# Side-chain preferences at an antibody interface with a bacterial mRNA interferase

A lysine on one strand of the target, a bacterial mRNA interferase, meets the antibody Fv studied here in two ways: it rests against an aromatic ring and pairs its charge with acidic side chains. The surrounding site mixes isoleucines with polar and charged residues.

Target sequence: MELNRGDIVIVNLYPKKGDEVGKIRPAVIISGNDENSILDTVILLPFSTDLLDDMFPYRLRIEKRDNLKENSDILINQIRTLSKTRIKEKIAKLSNEEYDLVIQALCKNFQ

Starting Fv sequence: VH: QVQLVQSGAEVKKPGASVKVSCKASGYTFEGFFLHWVRQAPGQGLEWMGYILAEYRLIKYNEKFKGKATMTSDTSASTAYMELSSLRSDDTAVYYCARLVDEGEEDSYWGQGTTVTVSS VL: DIVMTQSPSTLSASVGDRVTITCKASQSVLTYLAWYQQKPGKAPKLLISDISTLGSGVPSRFSGSGSGTEFTLTISSLQPDDFATYFCQQDLFGTITFGQGTKLEIK

Structure prediction before any mutation:
Amino acid sequence: MELNRGDIVIVNLYPKKGDEVGKIRPAVIISGNDENSILDTVILLPFSTDLLDDMFPYRLRIEKRDNLKENSDILINQIRTLSKTRIKEKIAKLSNEEYDLVIQALCKNFQ
Amino acid sequence: QVQLVQSGAEVKKPGASVKVSCKASGYTFEGFFLHWVRQAPGQGLEWMGYILAEYRLIKYNEKFKGKATMTSDTSASTAYMELSSLRSDDTAVYYCARLVDEGEEDSYWGQGTTVTVSS
Amino acid sequence: DIVMTQSPSTLSASVGDRVTITCKASQSVLTYLAWYQQKPGKAPKLLISDISTLGSGVPSRFSGSGSGTEFTLTISSLQPDDFATYFCQQDLFGTITFGQGTKLEIK
């Protein structure tokens, strides 16, 4: 399975630790395509359908599209590194503008 | 006590449709993949696809696209599979299942629904 | 598609025998390999997941081994309850294929 930055995938995040999100859910690949092609892992951010308004830069709202059937928040603060084999299916993709906003939000949390 | 209970056996004529139900209990239905697997008489197991109801995600084995339609009703914790334009080679037992995944030690299967297609 | 090929297709054995069933994948499935037991008229029952992890309530006489493309189910001392059909299954990347099955019969 070819995995590219901005791909929205279904992934099993078990085991969950502490207040981390777990379970099977959508997530977006944020690792770059060079890394994605070379390494056995990807870096991703999980989604939630429990929408919370005005949570930027901790959450970024995206609209449903393709096989992502529900509007979702990208959980910027829940970054995970996972084996590519934990990915079950590619279901959608961010636009380049949305990907840039995700990276902007992520970087803002370190400033 | 995870349990999957399927609708009863069906006898159909060629060209008809059939809708098999699978009611889940003992777990959060919408949060897990629910798979459909068929077994023709005297044959092995054949994966048809899955549904993940929380995200309304459906994946079909390519062989069954156009033949099978998977749906669900989260409020009833029930999955459905409809088979259209039935032919005699659609005669099989159809199972729903929650298959083992990361961090789990078991799978859970419905009792099976026999669909017989004969003229 | 990943093809799972079991051997033998039919195996005759006696109570107390040690038997092995082999499953070969057409390409590596890593550790995403399970074994099922199915008795006539019943749904399959999980025996082993992740190559070698016993399912809940499965007797210790069942064991699994292998890696990559070749896997083995072993029953160390057959019991009367073990005469059934056995299937391997892969689920790498969320797509599932079953082996064609191995029928274990009383000799």
């Amino acid at each position: 399975m070819e995995l590219n930055r901005g791909d929205i995938v279904i992934v099993n995040l078990y085991p969950k630790k502490g207040d981390e999100v777990g379970k099977i859910r959508p997530a977006v690949i944020i690792s770059g395509n060079d890394e994605n092609s070379i390494l056995d892992t990807v870096i991703l951010l999980p989604f939630s359908t429990d929408l919370l308004d005005d949570m930027f830069p901790y959450r970024l709202r995206i609209e449903k599209r393709d096989n992502l059937k529900e509007n979702s928040d990208i959980l910027i603060n829940q970054i995970r590194t996972l084996s590519k084999t934990r990915i079950k299916e590619k279901i959608a993709k961010l636009s380049n503008e949305e990907y840039d906003l995700v990276i902007q939000a992520l970087c803002k949390n370190f400033q | 006590q995870v349990q999957l209970v399927q609708s009863g056996a069906e006898v159909k004529k060629p060209g008809a449709s059939v809708k098999v139900s699978c009611k889940a209990s003992g777990y959060t239905f919408e949060g897990f993949f629910l798979h459909w697997v068929r077994q023709a008489p005297g044959q092995g197991l054949e994966w048809m696809g899955y549904i993940l109801a929380e995200y309304r995600l459906i994946k079909y084995n390519e062989k069954f696209k156009g033949k099978a339609t998977m749906t669900s009703d989260t409020s009833a914790s029930t999955a459905y599979m409809e088979l259209s334009s039935l032919r005699s080679d659609d005669t099989a037992v159809y199972y729903c299942a929650r298959l083992v995944d990361e961090g789990e030690e078991d799978s859970y299967w419905g009792q099976g629904t026999t669909v017989t297609v004969s003229s | 598609d990943i093809v799972m090929t079991q051997s033998p297709s039919t195996l005759s054995a006696s109570v107390g025998d040690r038997v092995t069933i082999t499953c070969k994948a057409s390409q590596s499935v890593l550790t995403y390999l399970a074994w099922y037991q199915q008795k006539p008229g019943k749904a399959p029952k999980l025996l082993i997941s992740d190559i070698s992890t016993l399912g809940s309530g499965v007797p210790s006489r069942f064991s699994g081994s292998g890696s990559g493309t070749e896997f083995t189910l072993t029953i160390s001392s057959l019991q009367p309850d073990d005469f059934a059909t056995y299937f391997c299954q892969q689920d790498l990347f969320g797509t599932i294929t079953f082996g064609q099955g191995t029928k274990l019969e009383i000799k």

All structures and binding effects described here are computed predictions, with no experimental measurement behind them. Residues are numbered sequentially along each chain, without an antibody numbering scheme. Each mutant is made from, and compared with, the best design so far, called the reference.

## 1. Light-chain G94E

The light-chain swap G94E is expected to reduce affinity sharply. The glycine, in CDR-L3, only grazes target K88, and the mutant cannot be placed reliably on the target. Although glutamate might seem a natural partner for lysine, this position probably lacks room for it or needs the backbone freedom of glycine.

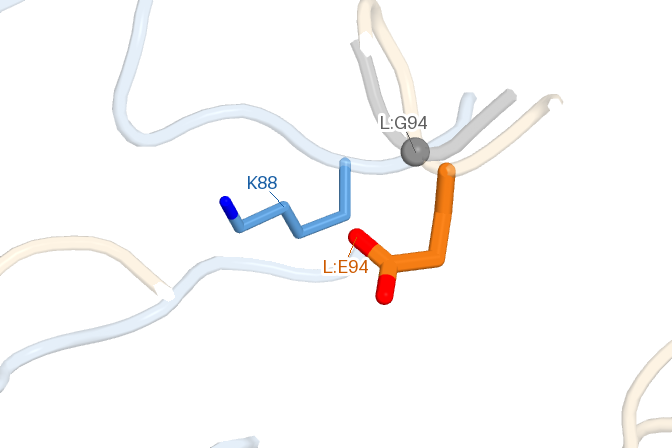
Light-chain G94E beside target K88, with the old residue in gray, the new side chain in orange and the target in blue. The close-ups each come from a single predicted structure, whose polar contacts are dashed; the text goes by what most predictions agree on, which may be fewer bonds.

## 2. Heavy-chain E104I and light-chain I96V

With heavy-chain E104I and light-chain I96V together, predicted affinity is higher, and this mutant becomes the reference. In CDR-H3, the glutamate has no stable partner on the target, whereas the isoleucine lies against target Y14. Heavy-chain F32 also gains contact with that ring, and the backbone of heavy-chain E102 forms a hydrogen bond to target N12, while light-chain L30 loses contact with target T85.

Neither residue at light-chain 96 engages the target steadily. Nonpolar packing around the tyrosine is thus a plausible explanation, but neither swap is tested alone.

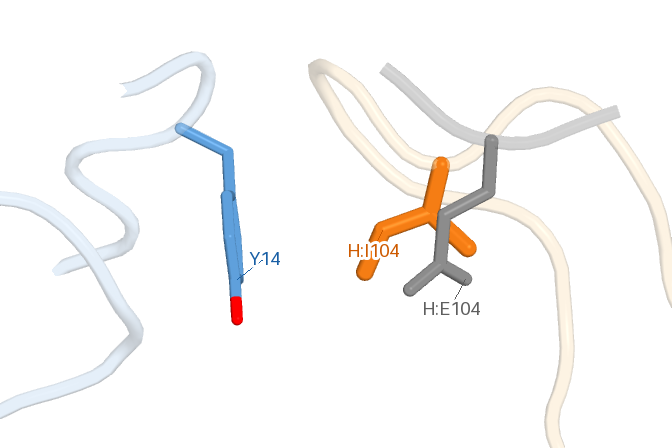
Heavy-chain E104I with target Y14.

## 3. Heavy-chain Y55E and R56D

Predicted affinity is far lower for heavy-chain Y55E combined with R56D. In the reference CDR-H2, the tyrosine rests on target R25, P26 and T49, while the arginine hydrogen-bonds to the backbone of target K69 and forms a salt bridge with E70. The mutant yields no dependable model of the complex. Losing the aromatic surface and bringing an acid near target E70 could both contribute.

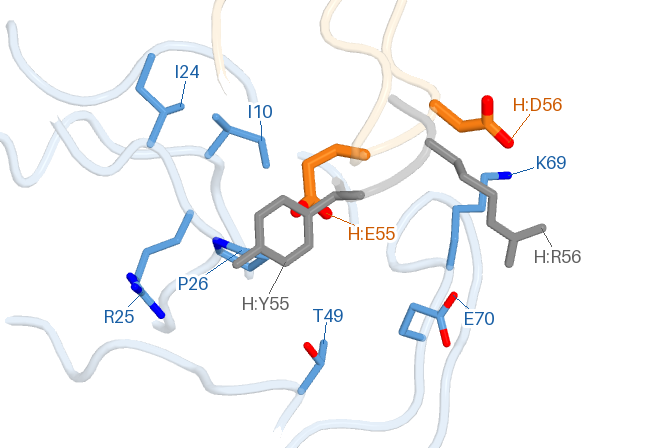
Heavy-chain Y55E and R56D among target residues including R25, P26, K69 and E70.

## 4. Heavy-chain E102K

Heavy-chain E102K leaves predicted affinity about the same, so the reference stands. The glutamate side chain hydrogen-bonds to target N12, lies against R86 and pairs with K88. Lysine retains only the hydrogen bond from its own backbone to target N12. Tolerance of a charge reversal suggests that those side-chain contacts bring little net benefit.

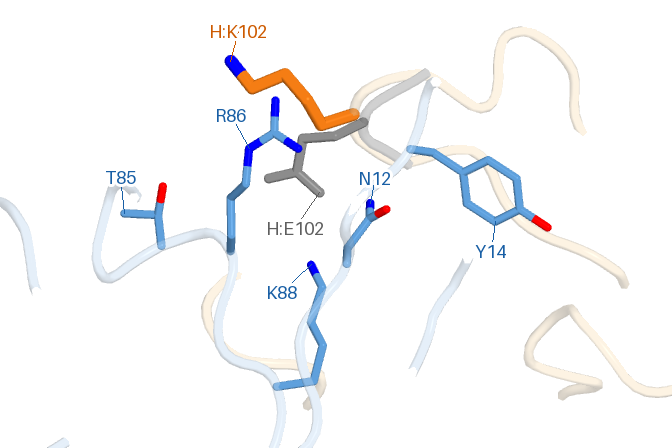
Heavy-chain E102K with target N12, Y14, T85, R86 and K88.

## 5. Heavy-chain L57W and D101F

Together, heavy-chain L57W and D101F are expected to reduce affinity greatly. The CDR-H2 leucine sits against target I10 and I91, and the CDR-H3 aspartate makes a hydrogen bond to target N12 and a salt bridge with K88. No trustworthy bound arrangement emerges for the mutant. Tryptophan may crowd the nonpolar patch, and phenylalanine cannot replace the polar bonds, but the two effects are not separated here.

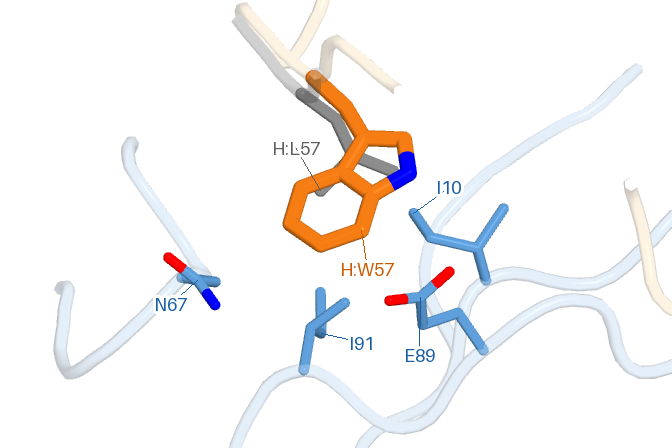
Heavy-chain L57W with target I10, N67, E89 and I91.

## 6. Heavy-chain D101G

Heavy-chain D101G alone gives a much lower predicted affinity. Glycine removes the carboxylate that links target N12 and K88, and the position of the Fv on the target becomes uncertain. Since this swap adds no bulk, the likely cause is the loss of those polar bonds, perhaps with a loosening of the loop. The neighbouring acids at heavy-chain 101 and 102 thus appear very unequal in importance, despite sharing partners.

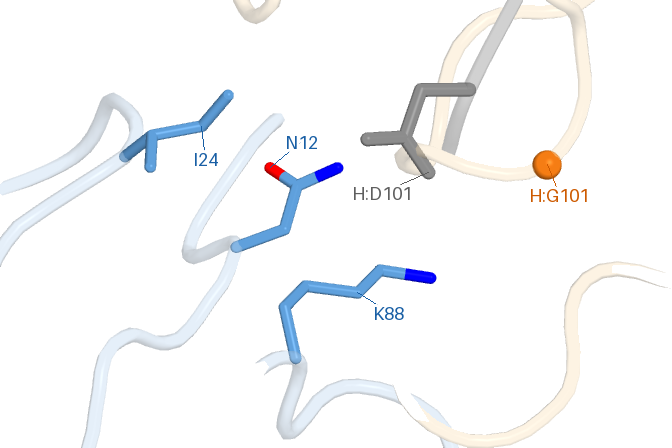
Heavy-chain D101G with target N12, I24 and K88.

## 7. Heavy-chain I58V

The conservative heavy-chain swap I58V is expected to enhance affinity and is carried into the reference. Neither isoleucine nor the smaller valine makes a lasting target contact from this CDR-H2 position, so the contacts do not explain the gain.

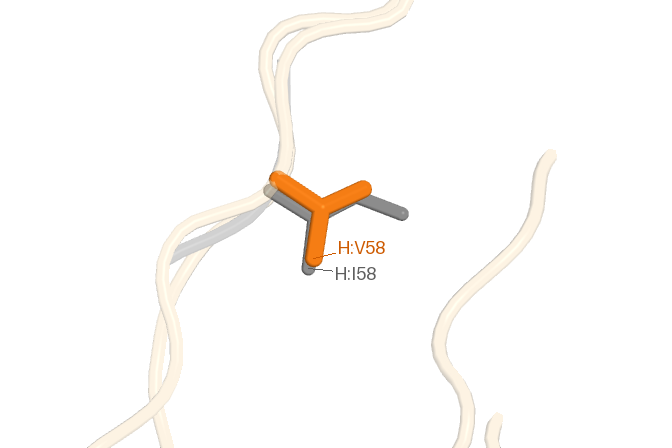
Heavy-chain I58V, with no target residue near enough to be drawn.

## 8. Light-chain Y32T

Predicted affinity is much higher with light-chain Y32T, which joins the reference. The CDR-L1 tyrosine both touches and hydrogen-bonds to target T85, whereas threonine keeps only the packing. Light-chain L30 returns to target T85, and heavy-chain E102 gains a hydrogen bond to that residue and a salt bridge with target R86.

In exchange, heavy-chain E102 loses its side-chain bond to target N12, heavy-chain E54 its salt bridge with target K23, and heavy-chain Y55 its contact with target T49. The breadth of these changes suggests that a smaller side chain lets the Fv settle differently against the target's short helix.

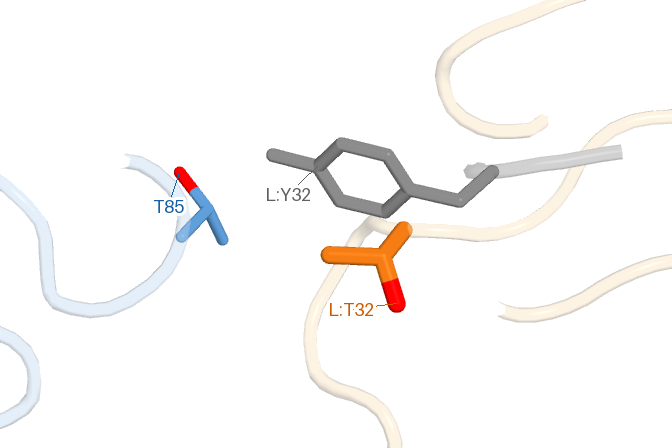
Light-chain Y32T with target T85.

## 9. Heavy-chain E102Y

Heavy-chain E102Y makes no appreciable difference to predicted affinity and is not retained. Tyrosine gives up the hydrogen bond to target T85 and the salt bridge with R86, but lies against P15 and R86, and its backbone still bonds to target N12. New packing may offset the lost polar contacts, or the side chain may simply matter little.

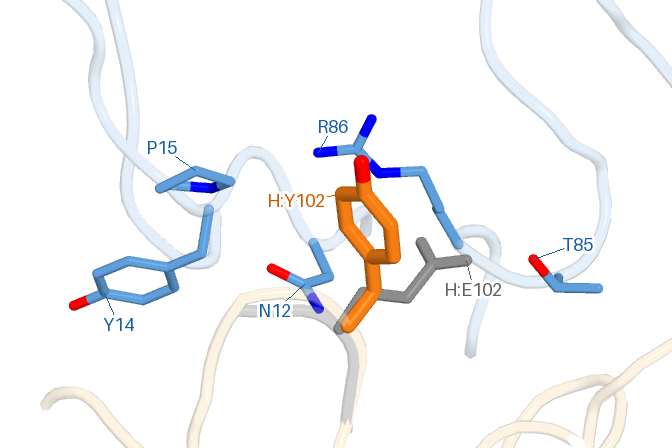
Heavy-chain E102Y with target N12, Y14, P15, T85 and R86.

## 10. Heavy-chain F33N

For heavy-chain F33N, predicted affinity is far lower. The CDR-H1 phenylalanine presses against target I24 and K88, which the shorter, polar asparagine scarcely reaches. New hydrogen bonds form from the backbone of heavy-chain G31 to target Y14 and from heavy-chain K59 to the backbone of target K88. They apparently cannot replace a broad ring, which is suited to covering both an isoleucine and the aliphatic stem of a lysine.

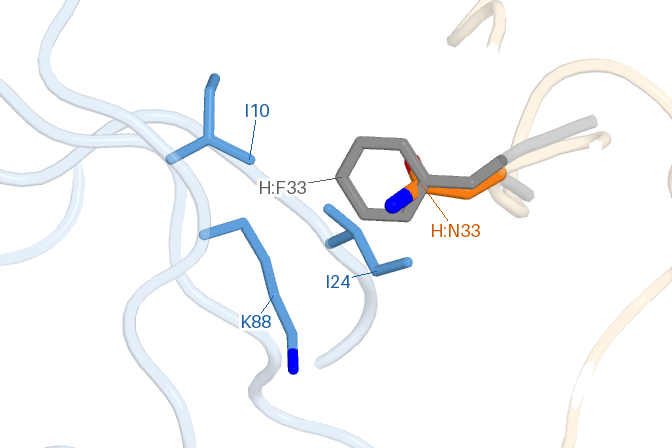
Heavy-chain F33N with target I10, I24 and K88.

## 11. Heavy-chain R56Y and D101N

Pairing heavy-chain R56Y with D101N is expected to reduce affinity. Tyrosine lies against target K69 and E70 but lacks the arginine's hydrogen bond and salt bridge. Asparagine keeps a hydrogen bond to target N12 and replaces the salt bridge to K88 with a hydrogen bond. Both positions remain in contact while losing their charge, which suggests that ion pairing matters at one or both.

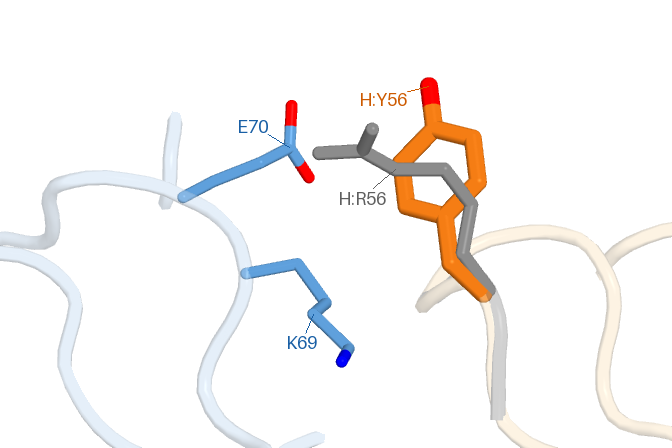
Heavy-chain R56Y with target K69 and E70.

## 12. Heavy-chain G103D

Predicted affinity is essentially unchanged by heavy-chain G103D, and the reference keeps its glycine. That residue merely brushes target Y14 and P15, whereas aspartate packs against both and forms a salt bridge with target R86. The cost of stripping water from a charged group or constraining the loop may cancel the benefit of these contacts.

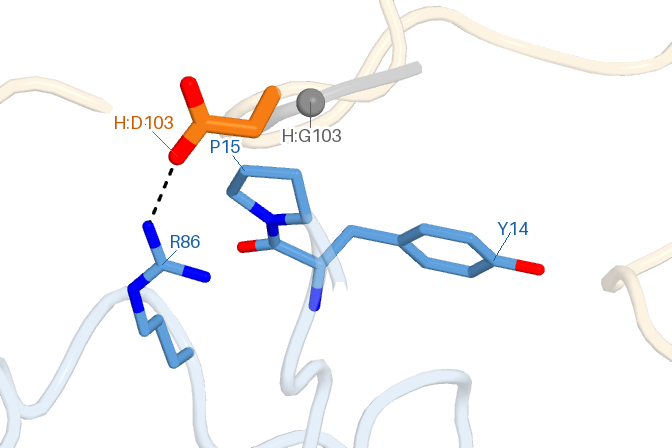
Heavy-chain G103D with target Y14, P15 and R86.

## 13. Heavy-chain I104V

Heavy-chain I104V roughly matches the reference in predicted affinity and is not carried forward. Valine loses the steady contact with target Y14, but heavy-chain E102 now meets that ring, giving up its polar bonds to target T85 and R86. Heavy-chain Y55 gains a hydrogen bond to the backbone of target I24, and heavy-chain L52 loses contact with target I10. Direct packing from position 104 therefore seems dispensable, a caution against crediting it for the gain in mutant 2.

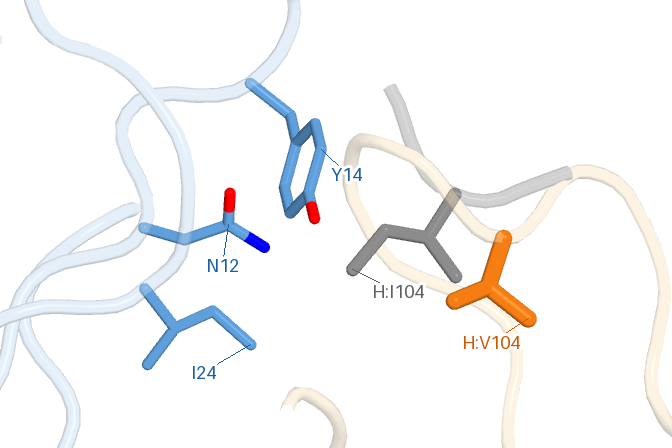
Heavy-chain I104V with target N12, Y14 and I24.

## 14. Heavy-chain E102L

With heavy-chain E102L, predicted affinity holds about level, and the reference stays. Leucine keeps the packing against target R86 and the bond from its backbone to N12, but loses the polar links to T85 and R86. Glutamate, lysine, tyrosine and leucine all preserve that backbone bond, which may explain why such different residues serve comparably.

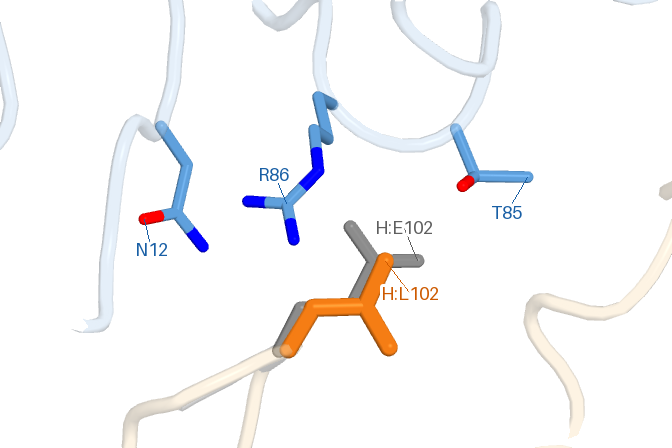
Heavy-chain E102L with target N12, T85 and R86.

## 15. Heavy-chain R56S and G103L

The mutant carrying heavy-chain R56S and G103L has a much lower predicted affinity. Serine hardly reaches target K69 and loses the arginine's polar bonds to it and to E70. Leucine packs against target Y14, P15 and R86, but heavy-chain E102 loses its backbone bond to target N12, and heavy-chain I104 leaves target Y14.

Gaining contacts between heavy-chain E54 and target K23, and between heavy-chain E102 and target T85, does not compensate. The missing arginine, a displaced CDR-H3, or both could be responsible.

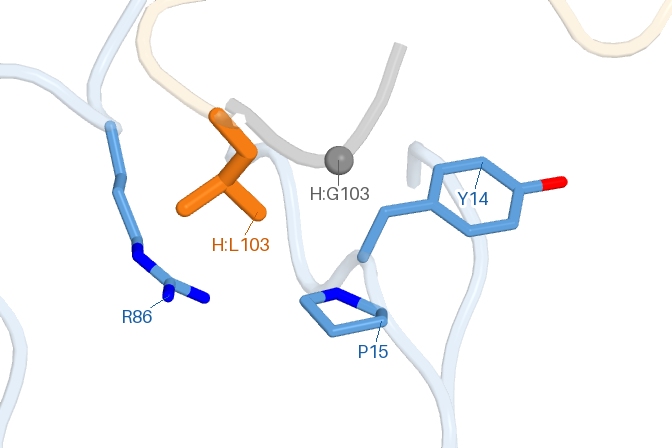
Heavy-chain G103L with target Y14, P15 and R86.

## The final design and the preferences of the site

The best design overall is mutant 8, which carries heavy-chain I58V and E104I with light-chain Y32T and I96V. Its predicted affinity is far higher than that of the starting Fv, and its interface is modelled with confidence.

Final Fv sequence: VH: QVQLVQSGAEVKKPGASVKVSCKASGYTFEGFFLHWVRQAPGQGLEWMGYILAEYRLVKYNEKFKGKATMTSDTSASTAYMELSSLRSDDTAVYYCARLVDEGIEDSYWGQGTTVTVSS VL: DIVMTQSPSTLSASVGDRVTITCKASQSVLTTLAWYQQKPGKAPKLLISDISTLGSGVPSRFSGSGSGTEFTLTISSLQPDDFATYFCQQDLFGTVTFGQGTKLEIK

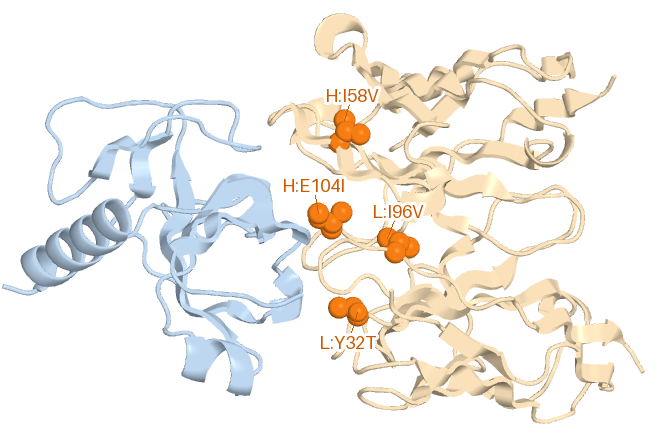
The final complex, with the target in pale blue, the Fv in pale orange and the side chains that differ from the start as orange spheres.

The predictions favor a binder built around target K88. Heavy-chain D101 supplies an acid that links it with target N12, heavy-chain F33 lays a ring over it and target I24, and light-chain G94 bonds to it backbone to backbone in the final model. In CDR-H2, they favor keeping aromatic Y55 against target R25 and P26, positive R56 beside target E70, and aliphatic L57 on target I10 and I91, although this evidence comes only from paired swaps.

Near target T85, the small threonine is strongly preferred to tyrosine at light-chain 32. Valine is favored at heavy-chain 58, as is isoleucine or valine at heavy-chain 104 alongside valine at light-chain 96. Heavy-chain 102 accepts varied side chains, and 103 accepts glycine or aspartate.

The predictions argue against glutamate at light-chain 94, a small polar residue at heavy-chain 33 and loss of the acid at heavy-chain 101. With less certainty, they also disfavor removing the positive charge at heavy-chain 56 or placing large hydrophobic residues at heavy-chain 103 and anything as bulky as tryptophan at 57.